The target is a GrpB family protein from Actinomycetes, and the sequence used here may be a single domain of it. The site combines strands bearing both hydrophobic and charged side chains with nearby loops and helices. The binder is a nanobody (VHH). Every structure and outcome here is a computational prediction, not a measurement.

Target sequence: MLVLVVLAVPDSTDEAVYVPALEGDGFVFLLRESERFEHRLLGREPRRVHLHVFTVGCAEIAQMVGFRDRLRSHDDDRRWYEQTKRSLAAREWGAVQEYADAKTEVVTEIKRRAGLIV

Starting nanobody: QVQLQESGGGLVQAGGSLRLSCAASGNISGINTMGWYRQAPGKERELVASIFSDGGTDYADSVKGRFTISRDNAKNTVYLQMNSLKPEDTAVYYCAAFARSGGGYDYYDYDGYMYWGQGTQVTVSS

Predicted complex (target, then binder):
């Protein structure tokens, strides 16, 4: 099971301040998404720990943590999300948009149940 | 599904060079990061080099200055130029890709997948 952790730092774009220490602790720098919230992702051992780095105050932090916490505390929502992902992965998709649209309904409802959106 | 196919491994004398290639196919629109890992006999798999979607790179300390990772986005191919090879570089080298579900369009999926090639043997003789 993947462990998702959020690290809030003063400035996520200032990688030199925080990345060397994390690499020294066994993290590998996996992803840089400058176009999406200046998000960075590091992982320790494949698929065991994913460390999501954002600047303090980024609105996406609450969304990500709230979604994770909802799935951890509500087995029915977690199973629904996991089953939806497996069902969509098993189908042949003609377009990426059709896959994204089908999964968006499940994610949006779980976020609504968690109080993250109206 | 992403498929990764490595090529370019082989036997080389110490001080020599090799160039590894890895072609990605399948549902590649979600790939953000590609890289190379290696595993020597009796050791754990370790990162060698990564290249990110913005062109930035990261290298293991043991290969800095000797190895260069590059990416041809038009061919969905990543390369590892390995110079000044040492016997300690002997390992199976694995291509890897980190991809988000839904081709990156579905940013609500906070997970991603690491995809692996089958590996190519590099042997550096003294």
């Amino acid at each position: 099971m993947l462990v998702l952790v959020v690290l809030a730092v003063p400035d996520s774009t200032d990688e030199a301040v925080y990345v060397p220490a994390l690499e020294g602790d066994g993290f590998v720098f996996l992803l840089r998404e400058s176009e999406r919230f200046e998000h960075r992702l590091l992982g320790r051992e494949p698929r065991r720990v994913h460390l999501h780095v954002f600047t303090v105050g980024c609105a996406e932090i609450a969304q990500m943590v709230g979604f994770r916490d909802r799935l951890r505390s509500h087995d029915d929502d977690r199973r629904w999300y996991e089953q939806t992902k497996r069902s969509l992965a098993a189908r042949e998709w003609g377009a990426v948009q059709e896959y994204a649209d089908a999964k968006t309904e499940v994610v949006t409802e779980i976020k609504r149940r968690a109080g993250l959106i109206v | 599904q992403v498929q990764l196919q490595e090529s370019g491994g082989g036997l080389v004398q110490a001080g020599g060079s090799l160039r590894l290639s890895c072609a990605a196919s399948g549902n590649i629109s979600g790939i953000n990061t590609m890289g190379w890992y290696r595993q020597a006999p009796g050791k754990e798999r370790e990162l060698v080099a990564s290249i990110f979607s913005d062109g930035g790179t990261d290298y293991a300390d043991s290969v800095k200055g000797r190895f260069t990772i590059s990416r041809d986005n038009a061919k969905n191919t990543v390369y590892l130029q390995m110079n000044s090879l040492k016997p300690e570089d002997t390992a199976v080298y694995y291509c890897a890709a980190f991809a988000r579900s839904g081709g990156g369009y579905d940013y609500y999926d906070y997970d991603g997948y690491m995809y692996w090639g089958q590996g190519t043997q590099v042997t550096v003789s003294s």

Numbering runs sequentially along each chain, with no antibody scheme applied. At the start, the binder's CDR1 and CDR2 lie against the target strand from V28 to R32, and binder F98 in CDR3 rests on target L30, L31, L41 and H50. Further along CDR3, Y110 sits against target M64 and F67, while three aspartates form salt bridges with target K85 or K103.

The first mutant is T33A+F52L, and binding to the target rises, per the model. In CDR1, A33 still touches target L30 but gives up threonine's hydrogen bond to that residue's backbone. In CDR2, L52 keeps target F29 and trades target R32 for L30. Smaller nonpolar side chains may fit this strand more snugly, though neither change can be credited alone. Both are carried forward.

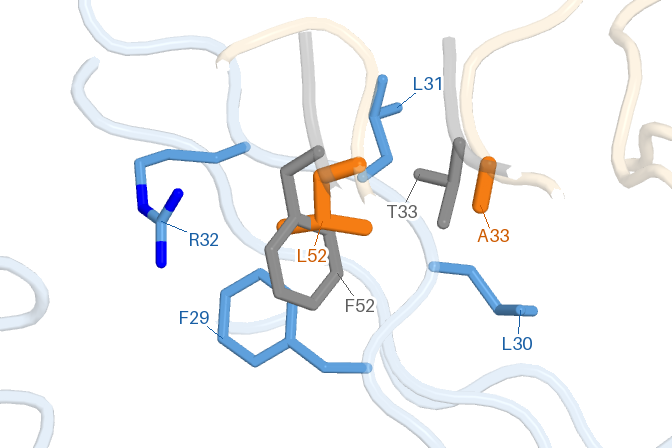
T33A and F52L near target F29, L30 and R32, with old side chains in gray, new ones in orange and target residues in blue. Each close-up shows one of several predicted models, with close polar atoms joined by dashes; only those that persist from model to model count as bonds in the text.

In predicted binding, S101R is on par with the best design so far. The CDR3 serine only grazes target K103, whereas arginine reaches target Y99 and hydrogen-bonds to the backbone of target A89. The added contacts bring no clear benefit, and S101 stays.

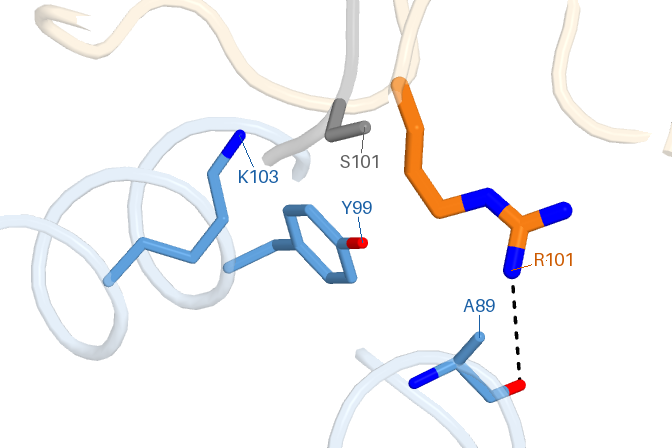
S101R with target A89, Y99 and K103.

The computed binding change for F98M+D106H is a large decrease. Beforehand, these CDR3 positions cover target L30, L41 and H50 through F98, and target K103 through D106. The mutant cannot be placed reliably on the target, so its contacts are unknown. Loss of the ring, the charge or both may be responsible.

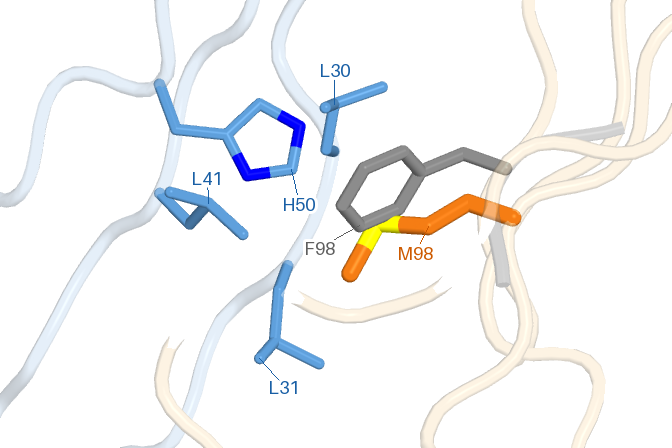
F98M among target L30, L31, L41 and H50.

With L52D+Y107W, modelled binding drops sharply. Binder L52 lies on target F29 and L30, and Y107 in CDR3 leans on target R36, but no dependable binding mode emerges for their replacements. A carboxylate against a hydrophobic patch is plausibly costly, although the bulkier tryptophan could also contribute.

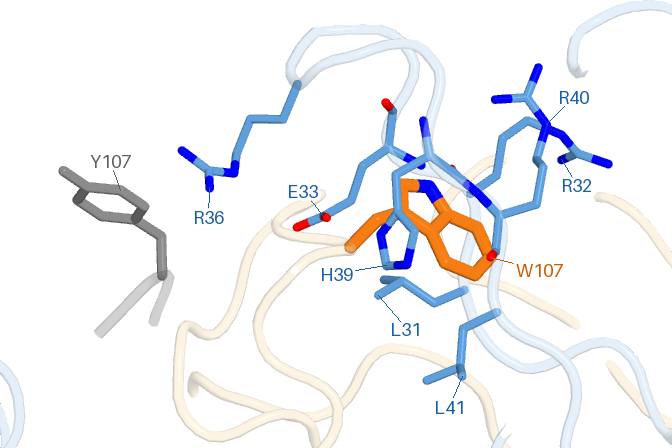
Y107W laid onto the earlier design's pose, near target E33, R36, H39 and L41.

Y105S is expected to bind about as well as the best design so far. The CDR3 tyrosine contacts target V96 and A100, while serine merely brushes target R36. This ring appears dispensable, but removing it gains nothing and Y105 is kept.

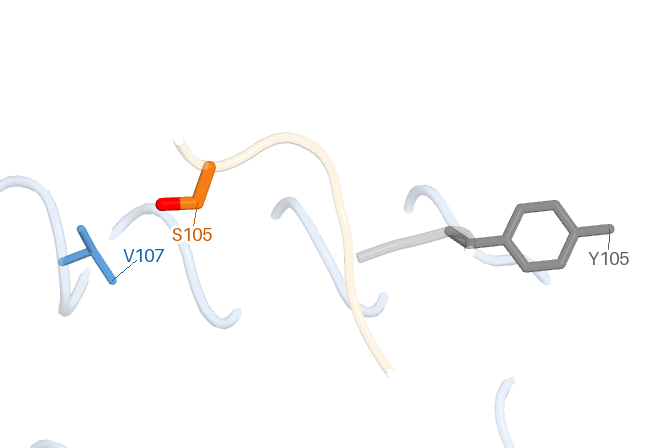
Y105S and target V107, with the old binder laid onto the new pose.

For N27W+L52Y, the predicted effect on binding is a steep decrease. N27 in CDR1 has only a glancing contact with target V96, and binder L52 sits on target F29 and L30. The mutant's placement is too uncertain to show what either aromatic does, so crowding is only a guess.

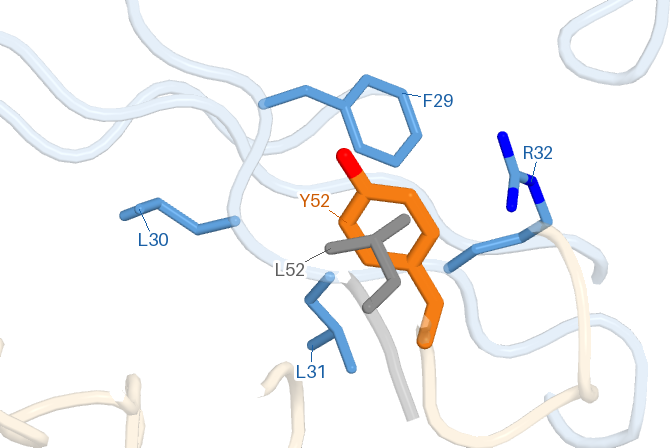
L52Y beside target F29, L30, L31 and R32.

Next is D58Q+F98Y, and predicted binding rises. In CDR2, D58 holds a negative charge close to target E23. Neutral Q58 instead packs against target E23 and V28 and hydrogen-bonds to the backbone of target F27 and F29. Binder Y98 keeps the phenylalanine's contacts with target L30, L41 and H50, and binder A33 gains a backbone-to-backbone hydrogen bond with target L30. Exchanging repulsion for bonds along the strand is a likely explanation, though this pair does not separate the two changes. Both are carried forward.

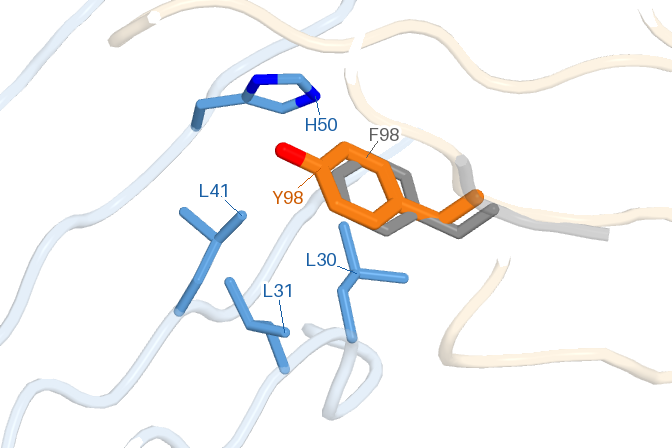
F98Y with target L30, L31, L41 and H50.

In modelled binding, S50W+G112Y is inferior to the best design so far. Both original residues hardly reach the target. W50 in CDR2 now contacts target V28 and L30 and bonds to the backbone of target F29, while the backbone of Y112 in CDR3 bonds to target R48. However, binder Q58 loses its own bond to target F29, and binder A33 loses both its packing and its backbone bond with target L30. The tryptophan may be displacing interactions worth more than those it adds.

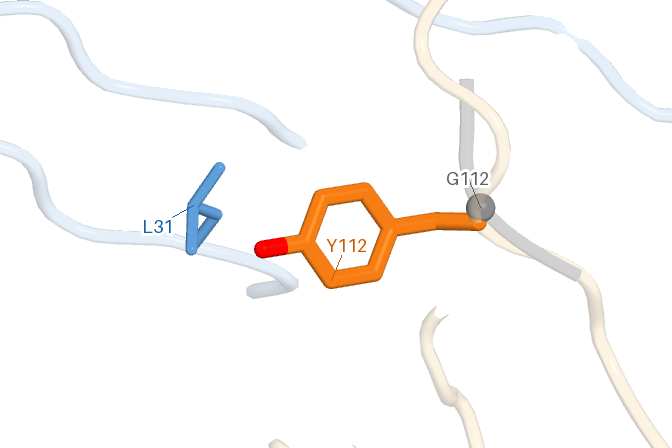
G112Y and target L31, with the old binder superposed on the new pose.

The computed binding change for Y105P+Y107N is essentially none. Binder Y105, which by now rests on target Q97, becomes a proline that just skims target R36. At binder position 107, ring packing on that arginine gives way to a backbone hydrogen bond with it. Neither CDR3 ring seems essential, and the best design so far is unchanged.

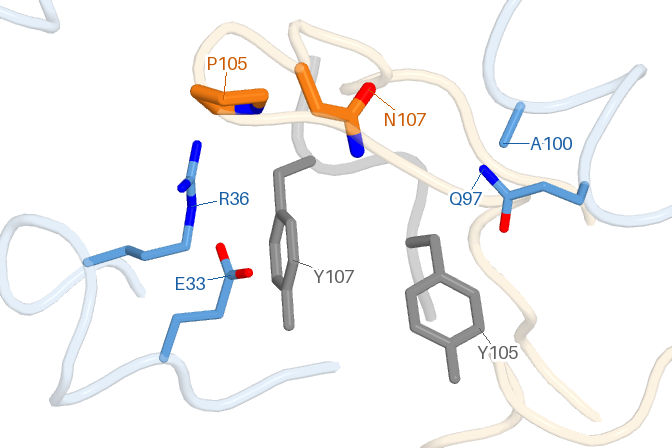
Y105P and Y107N near target E33, R36, Q97 and A100.

With Q58V, binding drops, per the model. Valine is short and has no side-chain amide, so the bonds to the backbone of target F27 and F29 disappear, leaving faint contact with target E23 and F29. The backbone bond between binder A33 and target L30 goes too. Since valine is also neutral, glutamine apparently does more than remove a repelling charge.

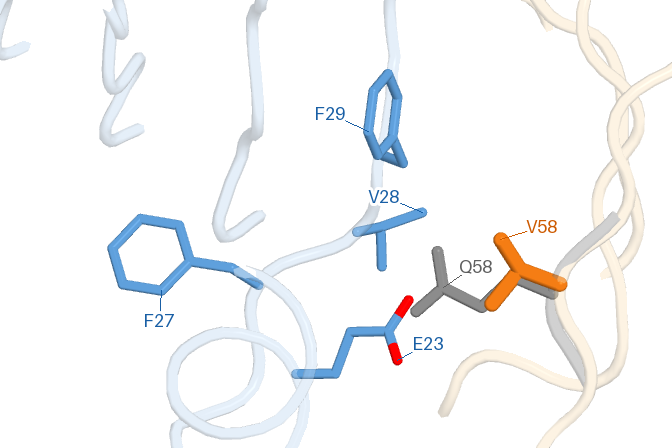
Q58V beside target E23, F27, V28 and F29.

Y98D is predicted to bind far more weakly than the best design so far. Of the tyrosine's partners, target L30, L41 and H50, aspartate retains only L30. The binder shifts and picks up other contacts, but its R100 loses a salt bridge to target E33 and its Y110 leaves target M64. This single change suggests that the ring anchors CDR3 on a largely nonpolar patch ill suited to a small, charged group.

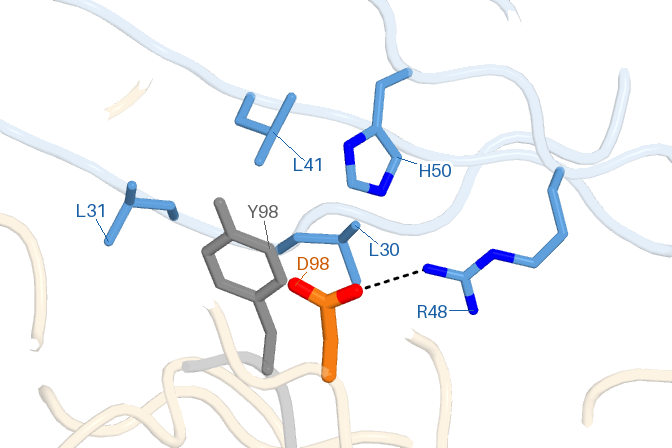
Y98D among target L30, L31, L41, R48 and H50.

For L52R+D111Q, the model shows no appreciable change in binding. Binder R52 keeps contact with target F29, perhaps through its aliphatic stem, but loses target L30 and approaches the like-charged target R32. In CDR3, Q111 gives up the aspartate's contact with target L2 and its salt bridge to target K85. The contacts do not explain why these losses are tolerated. Neither change is kept.

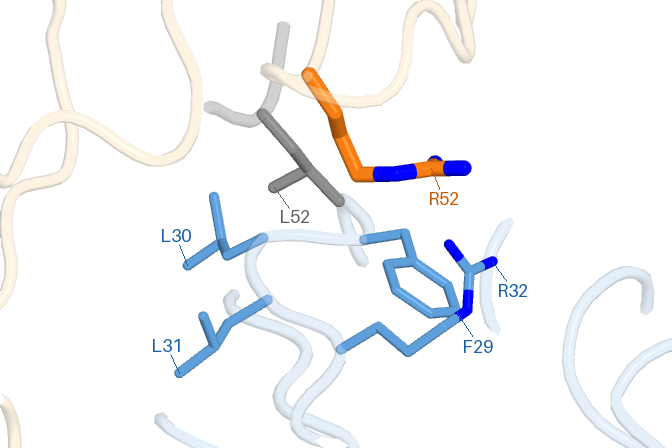
L52R with target F29, L30, L31 and R32.

Y98Q+D111I follows, and computed binding falls steeply. Binder Q98 holds target L30 but not L41 or H50, and binder I111 finds no lasting partner in place of target L2 and K85. The nanobody moves, taking its Y110 off target M64 and F67. Because the previous mutant tolerates losing the same salt bridge, the missing ring at 98 is the likelier cause.

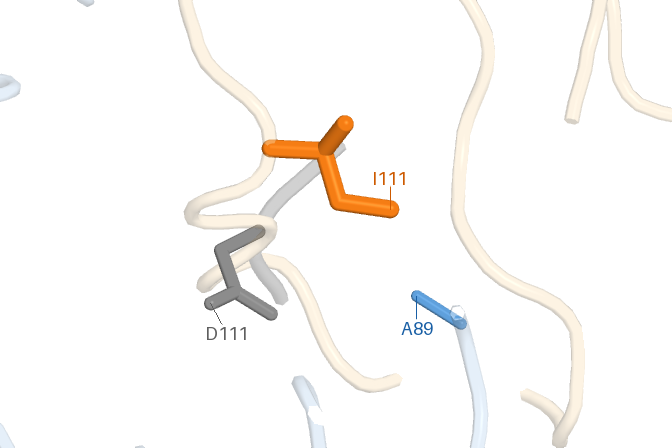
D111I and target A89, with the old binder laid onto the new pose.

Y110T+G112F is expected to leave binding weaker than in the best design so far. Binder Y110 packs against target L4, M64 and F67 and hydrogen-bonds to target E60, whereas threonine only grazes target L2 and K85. In the shifted pose, binder F112 finds target L31 and L41, and binder Y108 moves onto target M64 and F67. These substitutes seem not to make up for the tyrosine, though F112 may carry its own cost, as both mutants with an aromatic replacing G112 fare worse.

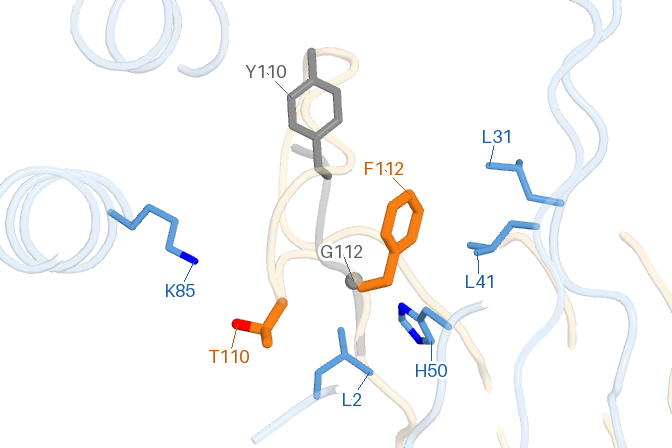
Y110T and G112F near target L2, L31, L41, H50 and K85, with the old binder laid onto the new pose.

The predicted binding change for S101G+D106T is negligible. At this stage binder S101 touches target Y99 and hydrogen-bonds to target K103, which also forms a salt bridge with binder D106. Glycine makes no consistent contact, and threonine scarcely reaches target T104. These polar contacts seem to add little, and the original residues stay.

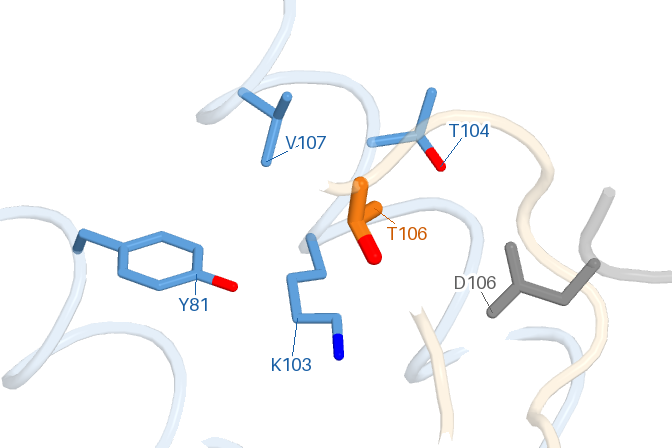
D106T near target Y81, K103, T104 and V107, with the old binder superposed on the new pose.

With D106Q, modelled binding holds steady. Glutamine replaces the salt bridge to target K103 with packing on that lysine and hydrogen bonds to target T104 and the backbone of target A100. Binder position 106 appears not to need a charge, which points to F98M as the likelier problem in F98M+D106H. D106 is retained.

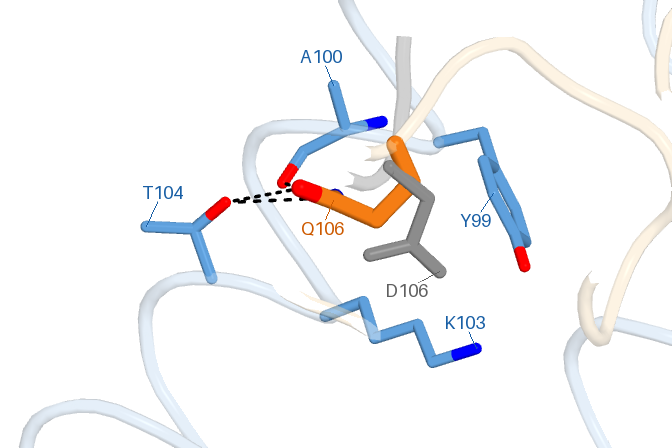
D106Q beside target Y99, A100, K103 and T104.

In predicted binding, D111E is superior to the best design so far. The aspartate touches target L2 and pairs with target K85; glutamate, one methylene longer, instead pairs with target K103 and hydrogen-bonds to target Y99. The pose shifts, bringing binder D109 against target F67 and V107 and framework E44 against target P46. Binder A33 loses its backbone bond to target L30, and binder Y110 leaves target F67. The longer acid may let CDR3 settle better against the helices, and it is carried forward.

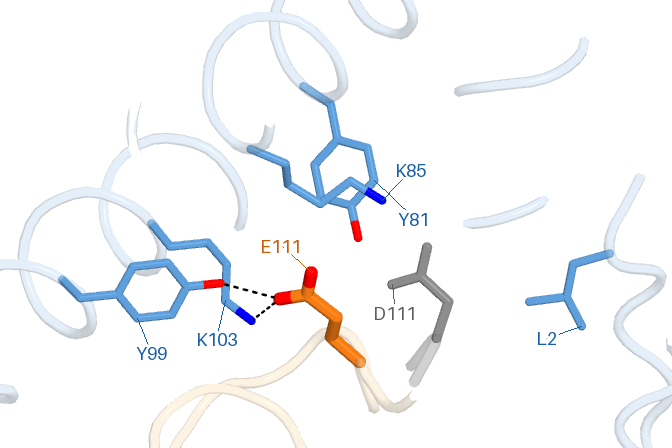
D111E with target L2, Y81, K85, Y99 and K103.

For Q58K+Y108F, the computed effect on binding is a large decrease. Binder K58 loses glutamine's bonds to the target strand and hardly meets target E23, despite their opposite charges. In CDR3, Y108 touches target T104 and bonds through its backbone to target K111, whereas F108 lies on target F67 and Y81. The binder shifts, and its framework Y37 and E44 leave target E45 and P46. Losing Q58 probably matters, as with Q58V, but the share due to Y108F is unknown.

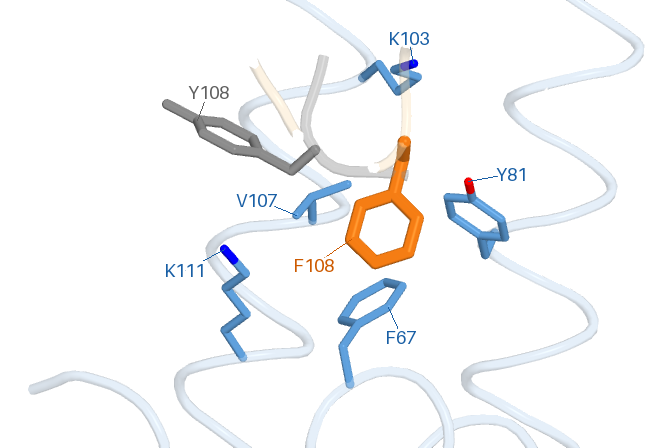
Y108F near target F67, Y81, V107 and K111, with the old binder laid onto the new pose.

The best design overall carries T33A+F52L+D58Q+F98Y+D111E. It is predicted to bind far better than the starting nanobody, and its interface is modelled with confidence.

Final nanobody: QVQLQESGGGLVQAGGSLRLSCAASGNISGINAMGWYRQAPGKERELVASILSDGGTQYADSVKGRFTISRDNAKNTVYLQMNSLKPEDTAVYYCAAYARSGGGYDYYDYEGYMYWGQGTQVTVSS

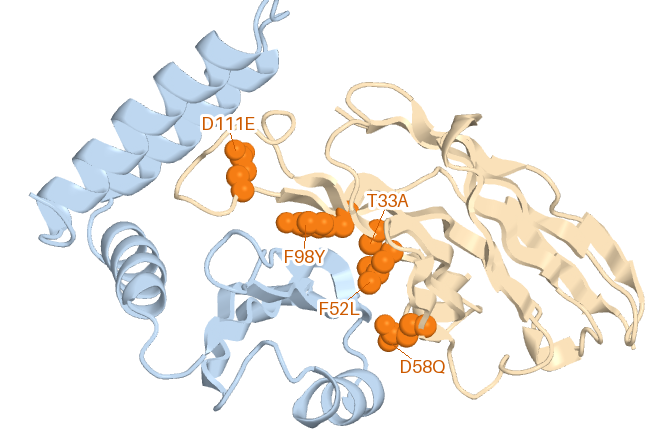
The final complex, with the target in pale blue, the binder in pale orange and the side chains that differ from the start as orange spheres.

Along the target's strands, the predictions favor an aromatic ring at binder position 98, covering target L30, L31 and L41, and a glutamine at binder 58 that bonds to the backbone of target F27 and F29 without repelling target E23. Compact, nonpolar A33 and L52 are favored as a pair on the binder, facing target F29 and L30. Toward the helices, the predictions favor glutamate at binder 111, joining binder D109 on target K103. They also support keeping tyrosine at binder 110, against target E60 and M64, although that evidence comes from a double change.

The main things to avoid are a nonaromatic residue at binder 98 and the loss of the amide at 58. With less certainty, since they come only in pairs, the predictions also disfavor aspartate or tyrosine at binder 52, tryptophan at 27, 50 or 107, phenylalanine at 108 and aromatics at 112. Binder positions 101, 105 and 106 accept several replacements with little predicted effect, so extra contacts there are not expected to strengthen binding by themselves.